A binder for this site on the putative chromosome-partitioning protein ParB, from Lachnospiraceae, has a mixed surface to match. Methionines and aromatic rings lie among aspartates, lysines and amides, so covering the greasy parts also means accommodating the charges beside them. Every structure and outcome here is a model's prediction, and none was measured.

The target sequence, possibly one domain of the protein: MLVRKRNDYYEIIAGERRWRAAKIAGIKEVPVIIKEYSEQEIVEIGLIENIQRENLNPIEEAMAFKRLLEEFNLKQDEVAERVSKSRTAVTNSMRLLRLNDKVQQMIIDDMISTGHARALLAIDSKEQQYILANKIFDEKLSVRETEKLIKDIKNPKKPKEKKQIENPFVYKDIEDKMKEIMGTKVNISSKGNGKGKIEIEYYSDKELERMFDMIMSIRREE

The starting design, a 66-residue minibinder: GEEIIKAIKELIKSIKKLIKAIRKYIEAIRSGKASKDEIEYREHMVIRLKRLIKKLIDKLIELLAQ

A model of the two together, with the target as the first chain:
């Protein structure tokens, strides 16, 4: 139990629950440590105790670590030692605060794990972070699968090692004609042997609905 | 077997999350202070959790049919 001396009395800084329990049990003497602390040290001790005792969500924990570093001029190693975590754990925790606010809320709500969230830090666009966070949840992606997905997004090289697949002018002409019809960007990726992908980007739900209606009109006429 | 037990545990966990999500959604509406974006986020999370739970139930039924 930690106490500090005031002019006429002693103020309990930490261990109030232990003191109350001892008093209820009829124990008349409790070991105490009397130290003089600055006001800043008292706030620091209280913050560290709160982190260790409370069931903080990962975002609250990250904010508490950040406050220790910035307001109390502690080094990352010092924070890690005082909260009984590795330096890496402290650093990774605080990085969560750079995510999209809605992704941070998903962490708070336990919709994605901190492991998923850390993978999303590689995505620069906060809007894309949230889109991918929803994909992770909807598809129940593992952290490993999420890391692979993000790696593939950041390195969208040619899907096939086969060069000069056929006639690139044919594919570009088709892309341009489809772009004119669809009203948006169309990419054709060939894997060779007559296999490939047609990618059509849409930039709103309304564009997606228009494309769906267009496709459905083809099926209806046949 | 072990797949059935895992599916049941995941279903129970998801139902607990749905109950929390519904409470937060109602609280956001009743507070009168929640932004339109926050209310929309809460609504979407409820919908997503309902979809997940349906998928988990369908998976469990399929496993039990084996």
């Amino acid at each position: 139990m930690l106490v500090r001396k005031r002019n006429d009395y002693y103020e309990i800084i930490a261990g109030e629950r232990r003191w109350r329990a001892a008093k209820i049990a009829g124990i008349k003497e409790v070991p105490v440590i009397i130290k003089e602390y600055s006001e800043q040290e008292i706030v620091e001790i209280g913050l560290i105790e709160n982190i260790q005792r409370e069931n903080l969500n990962p975002i609250e924990e990250a904010m508490a670590f950040k406050r220790l570093l910035e307001e109390f001029n502690l080094k990352q190693d010092e924070v890690a030692e005082r909260v009984s975590k590795s330096r890496t754990a402290v650093t990774n925790s605080m990085r969560l605060l750079r995510l999209n606010d809605k992704v941070q809320q998903m962490i708070i709500d336990d919709m994605i794990s901190t492991g998923h969230a850390r993978a999303l830090l590689a995505i620069d666009s906060k809007e894309q972070q949230y889109i991918l966070a929803n994909k992770i949840f909807d598809e129940k992606l593992s952290v490993r699968e999420t890391e692979k997905l993000i790696k593939d997004i950041k390195n969208p090289k040619k899907p096939k090692e086969k060069k000069q697949i056929e006639n690139p002018f044919v594919y570009k002409d088709i892309e341009d004609k489809m772009k004119e019809i669809m009203g948006t960007k169309v990419n054709i990726s060939s894997k060779g042997n007559g296999k490939g992908k047609i990618e059509i980007e849409y930039y709103s739900d309304k564009e997606l609905e228009r494309m769906f209606d267009m496709i459905m009109s083809i099926r209806r006429e046949e | 077997g072990e797949e059935i037990i895992k599916a049941i545990k995941e279903l129970i966990k998801s139902i607990k999350k749905l109950i929390k999500a519904i409470r937060k959604y109602i609280e956001a509406i009743r507070s009168g202070k929640a932004s339109k974006d926050e209310i929309e986020y809460r609504e979407h999370m409820v919908i997503r959790l309902k979809r997940l739970i349906k998928k988990l139930i369908d998976k469990l039924i399929e496993l039990l049919a084996q």

Two binder helices face the site. Each trial mutates the running best, which is initially the starting design.

## Trial 1: positions 10 and 45

Binder E10, on helix 1, forms a salt bridge with target K140, while M45, on helix 2, rests against target M106 and M111. Is E10V+M45F predicted to bind more strongly or more weakly than the running best?

Result: Much more weakly.

The model cannot place this variant with confidence. Valine cannot form the salt bridge, and a rigid ring may not fit where flexible methionine did. Either could be responsible.

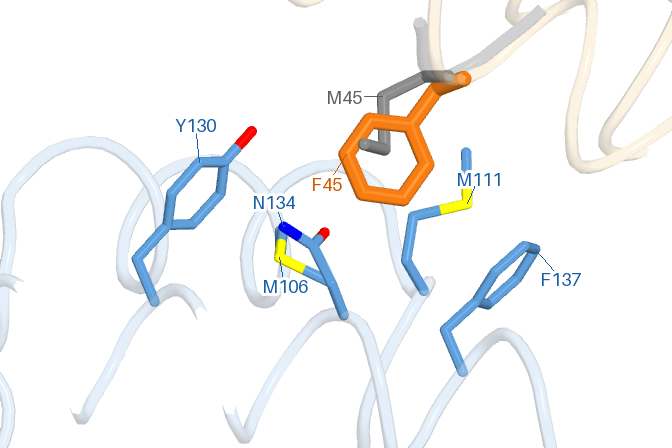
M45F near target M106 and M111, with the old side chain gray, the new one orange and target residues blue. The close-ups each come from a single predicted structure, whose polar contacts are dashed; a bond that most other predictions lack is treated as absent in the text.

## Trial 2: positions 7 and 52

Binder A7, on helix 1, has no lasting target contact, and L52, on helix 2, lies against target F137 and K140. Does A7V+L52F improve or worsen predicted binding?

Result: It improves it, and both mutations carry forward.

V7 still makes no regular contact, and F52 leans on K140. A broad ring may cover the lysine's hydrocarbon stem well, though valine could also contribute from within the binder.

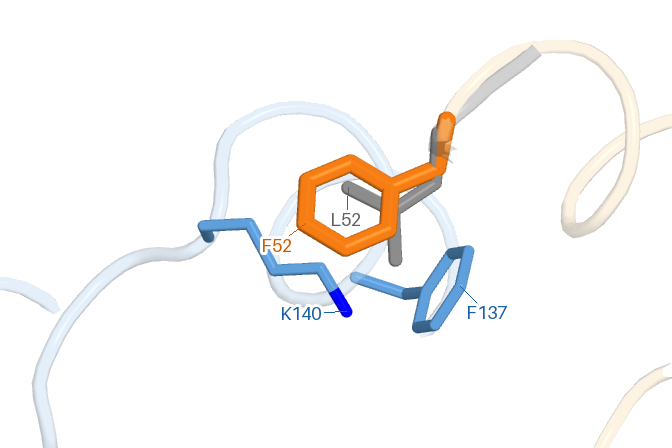
L52F beside target F137 and K140.

## Trial 3: positions 42 and 49

On helix 2, binder R42 touches target Q105 and pairs with D109, while L49 sits on target M111 and F137. What is the predicted verdict on R42M+L49R?

Result: Strongly detrimental.

M42 loses both contacts. R49 keeps leucine's neighbors and adds a hydrogen bond to the D109 backbone, but binder K17 loses its bond to the target D110 backbone, and binder Y41 leaves target Y130. Removing a salt bridge and putting charge on a greasy patch may both hurt.

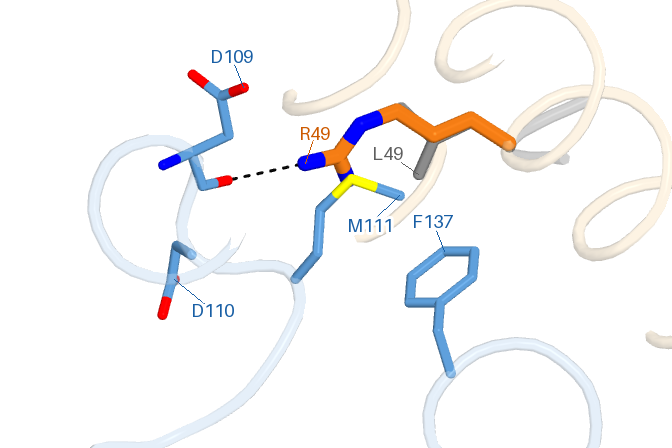
L49R among target D109, D110, M111 and F137.

## Trial 4: position 17

Binder K17, on helix 1, lies against target D110, forming a salt bridge with its side chain and a hydrogen bond with its backbone. Would the binder be expected to bind better or worse after K17R?

Result: Much worse.

Arginine keeps both polar interactions but no longer nestles against D110, and its charge comes close to target K140. Poorer fit and repulsion probably explain the cost of this seemingly conservative swap.

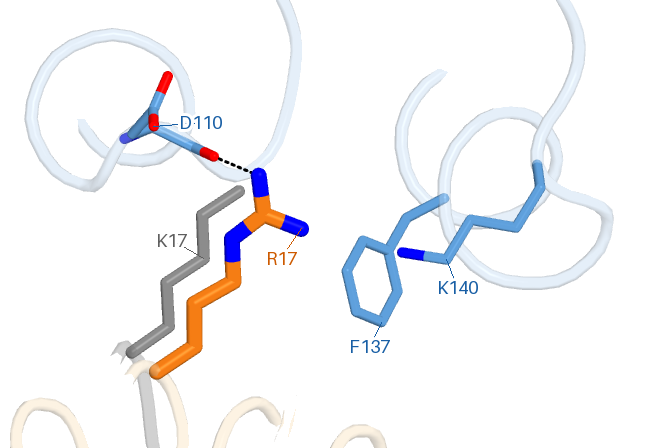
K17R with target D110, F137 and K140.

## Trial 5: positions 41 and 52

Binder Y41, on helix 2, contacts target Q105, M106 and Y130, and hydrogen-bonds to D109 and the backbones of Q105 and M106. Binder F52 rests on target K140. Is predicted binding enhanced by Y41F+F52A?

Result: No, it is diminished.

The binder shifts position. F41 keeps the ring contacts and adds target K102, but the hydrogen bonds are gone, while A52 touches F137 instead of K140. The missing hydroxyl and the smaller side chain at 52 are both plausible causes.

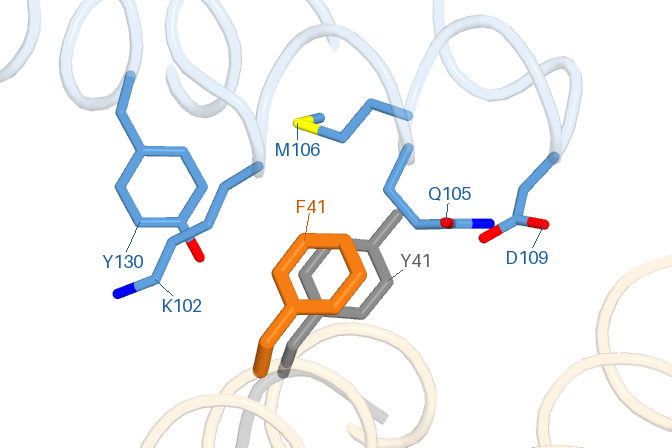
Y41F among target K102, Q105, M106, D109 and Y130.

## Trial 6: positions 17 and 42

Binder K17 and R42 form salt bridges with target D110 and D109, respectively, and R42 also touches Q105. Is K17R+R42E a stronger or weaker binder in the prediction?

Result: Far weaker.

No reliable binding position emerges. Glutamate would face D109 with a like charge, but K17R was already very costly alone, so the effect of R42E cannot be separated out.

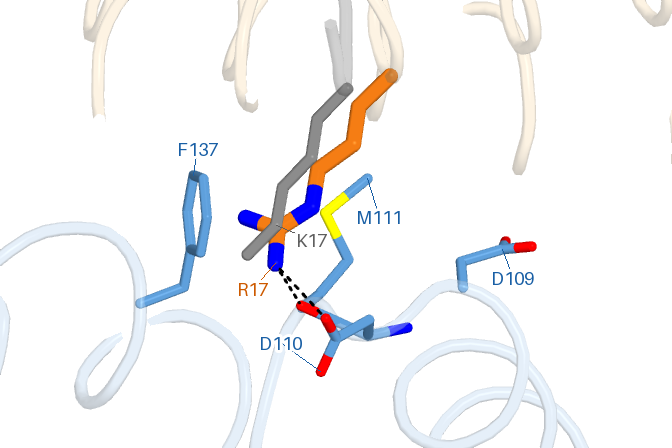
K17R near target D109, D110, M111 and F137.

## Trial 7: positions 45 and 52

Binder M45 covers target M106 and M111, and F52 meets target K140. Does M45N+F52D improve or worsen modelled binding?

Result: It worsens it sharply.

The model finds no convincing complex. Both mutations replace large nonpolar side chains with short polar ones, probably giving up more buried greasy surface than any attraction between aspartate and K140 could repay.

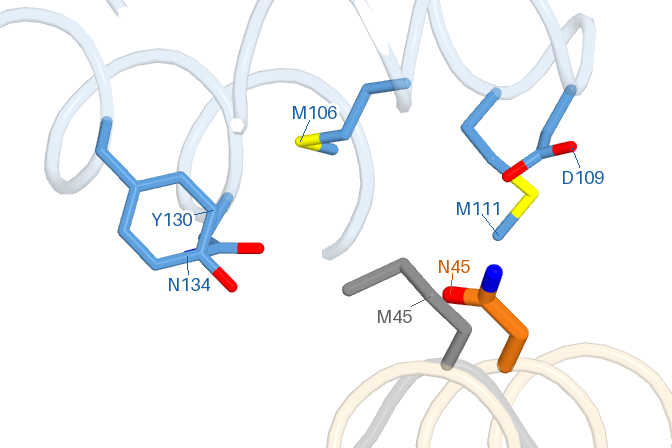
M45N near target M106, D109, M111, Y130 and N134.

## Trial 8: positions 41 and 52

Binder Y41 combines ring contacts with hydrogen bonds around target Q105, M106 and D109, while F52 lies along target K140. What is the computed verdict on Y41I+F52E?

Result: Highly detrimental.

The binder's placement becomes uncertain. Isoleucine has neither ring nor hydroxyl, and glutamate is the second acid tried at 52 without benefit, although both acids came with another mutation.

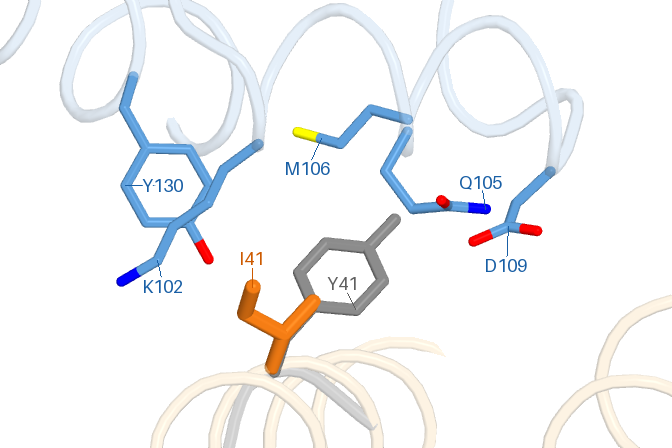
Y41I, laid onto the earlier design's pose, with target K102, Q105, M106, D109 and Y130.

## Trial 9: position 14

Binder S14, on helix 1, makes no consistent contact with the target. Would predicted binding be better or worse after S14T?

Result: Better, and T14 joins the running best.

Threonine makes no consistent contact either, so the contacts do not explain the gain. Its extra methyl group might improve packing within the binder.

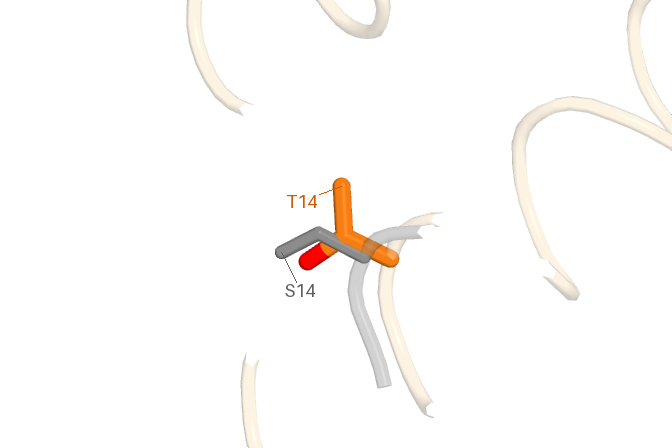
S14T, with no target residue close enough to draw.

## Trial 10: positions 33 and 44

Neither binder K33, in a loop, nor H44, on helix 2, regularly touches the target. Is modelled binding enhanced by K33G+H44D?

Result: Yes, it is enhanced, and both mutations are kept.

G33 remains out of contact, and D44 only grazes target Y130, which explains little. Glycine may ease the turn, or the lower positive charge may help, but neither mutation was tried alone.

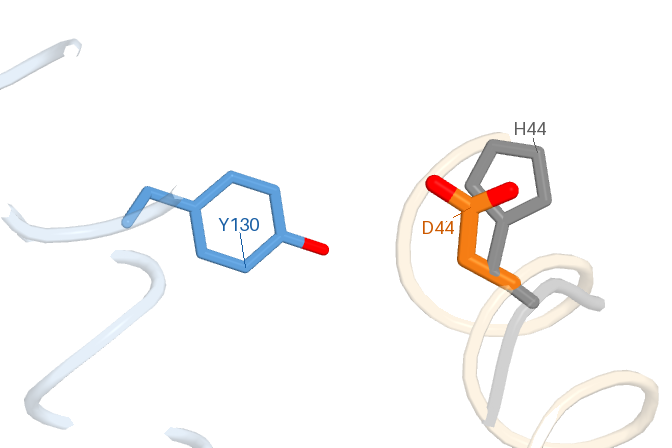
H44D beside target Y130.

## Trial 11: positions 37 and 55

On helix 2, binder D37 just brushes target K102, and K55 just brushes target D138. Is D37E+K55R predicted to be stronger or weaker than the running best?

Result: Neither; it is about on par, and the running best stands.

E37 stays in marginal contact with K102, while R55 gains a hydrogen bond to the D138 backbone. Such a bond at the rim may be worth little because water competes for it.

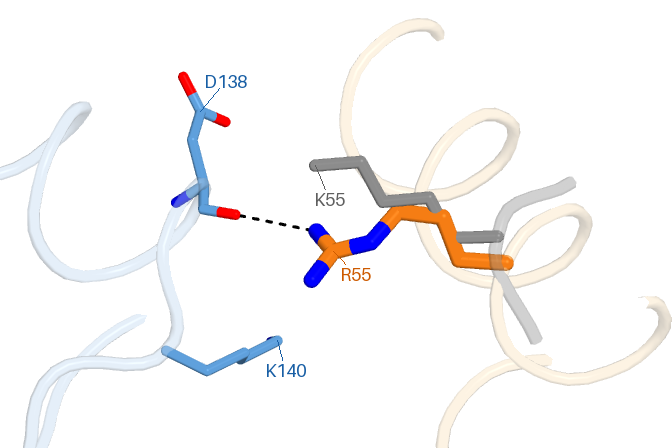
K55R near target D138 and K140.

## Trial 12: positions 37 and 49

Binder D37 skims target K102, and L49 covers target M111 and F137. Does D37S+L49R improve or worsen expected binding?

Result: It worsens it.

S37 still skims K102. R49 bonds to the D109 backbone but loses leucine's nonpolar contacts, and binder F52 parts from F137, which it also touches in the running best. As in trial 3, binder K17 loses its bond to the D110 backbone. That repetition points toward arginine disturbing its surroundings, though it is never tested alone.

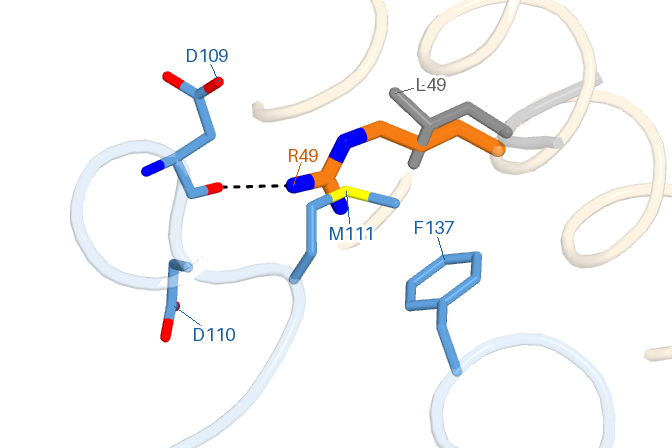
L49R with target D109, D110, M111 and F137.

## Trial 13: position 48

Binder R48, on helix 2, lies across target N134 and F137, hydrogen-bonds to N134 and forms a salt bridge with D138. What is the predicted verdict on R48G?

Result: Severely detrimental.

Glycine scarcely reaches F137, and the binder moves. Its M45 gains contact with F137, but Y41 leaves target K102, R42 leaves Q105 and F52 leaves F137. Arginine apparently anchors the helix through both stem and tip, and glycine may also loosen the helix itself.

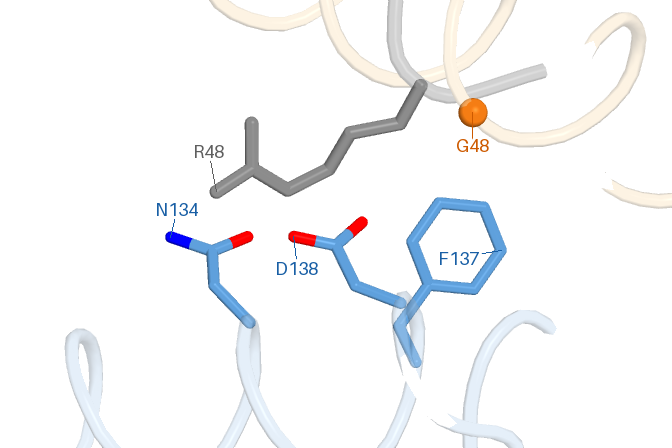
R48G facing target N134, F137 and D138.

## Trial 14: positions 49 and 52

Binder L49 and F52 share target F137, with L49 also touching M111 and F52 touching K140. Would the binder be expected to bind better or worse after L49K+F52V?

Result: Far worse.

The model settles on no dependable arrangement. Lysine brings charge to the greasy patch, as arginine did, and valine offers less surface than phenylalanine. Both may contribute.

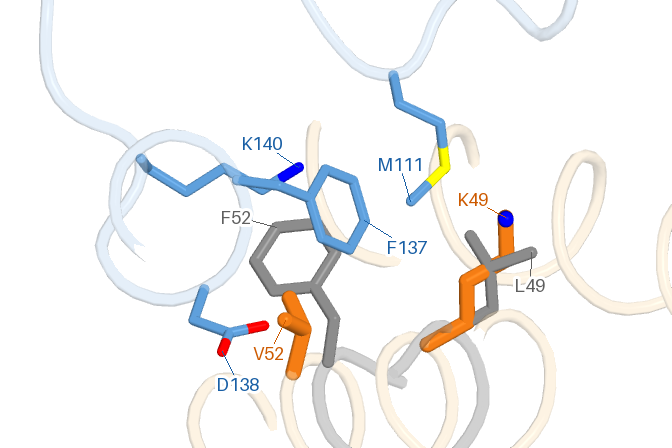
F52V and L49K near target M111, F137, D138 and K140.

## Trial 15: position 52

Binder F52 spans target F137 and K140. Is predicted binding enhanced by F52K?

Result: No, it is greatly diminished.

Lysine still touches F137 but loses K140. With just one mutation, the loss belongs to this position, likely because a ring that suited both neighbors gives way to a charge like that of K140.

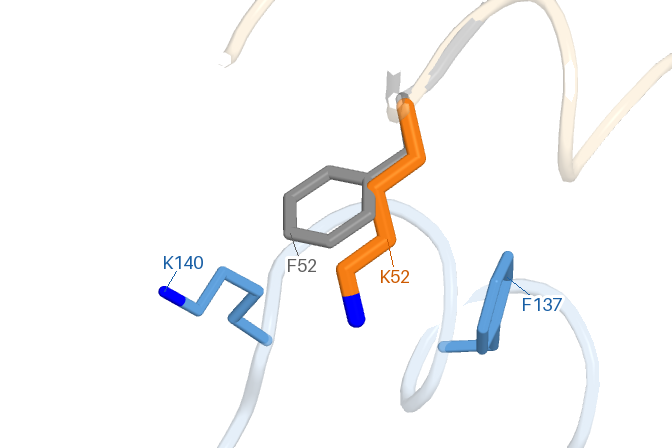
F52K beside target F137 and K140.

## What this target wants

The best design comes from trial 10 and carries A7V+S14T+K33G+H44D+L52F. It is predicted to bind far better than the start, with a confidently modelled interface.

Its sequence: GEEIIKVIKELIKTIKKLIKAIRKYIEAIRSGGASKDEIEYREDMVIRLKRFIKKLIDKLIELLAQ

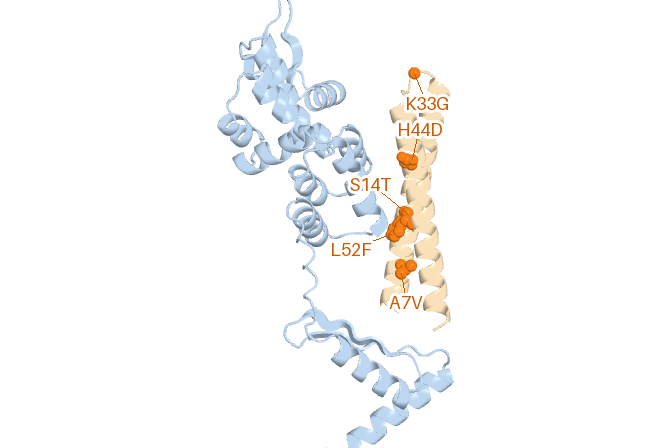
The final complex, with the target pale blue, the binder pale orange and side chains that differ from the start as orange spheres.

The predictions favor a nonpolar core on helix 2: methionine at binder position 45 against target M106 and M111, leucine at 49 against M111 and F137, and phenylalanine at 52 across F137 and K140. Tyrosine at 41 adds a ring and hydrogen bonds around target Q105, M106 and D109. The evidence for 41, 45 and 49 comes from paired mutations.

Around that core, they favor positive side chains facing the target's aspartates: arginine at 48 for D138 and N134, lysine at 17 for D110, and arginine at 42 for D109. Binder K24 also pairs with D109 but was never varied. T14 and the pair G33 and D44 help for reasons the contacts leave open.

The predictions argue against charge at 49 or 52, shrinking 52, removing the side chain at 48, and even exchanging lysine for arginine at 17. An added hydrogen bond alone is no guarantee of better predicted binding.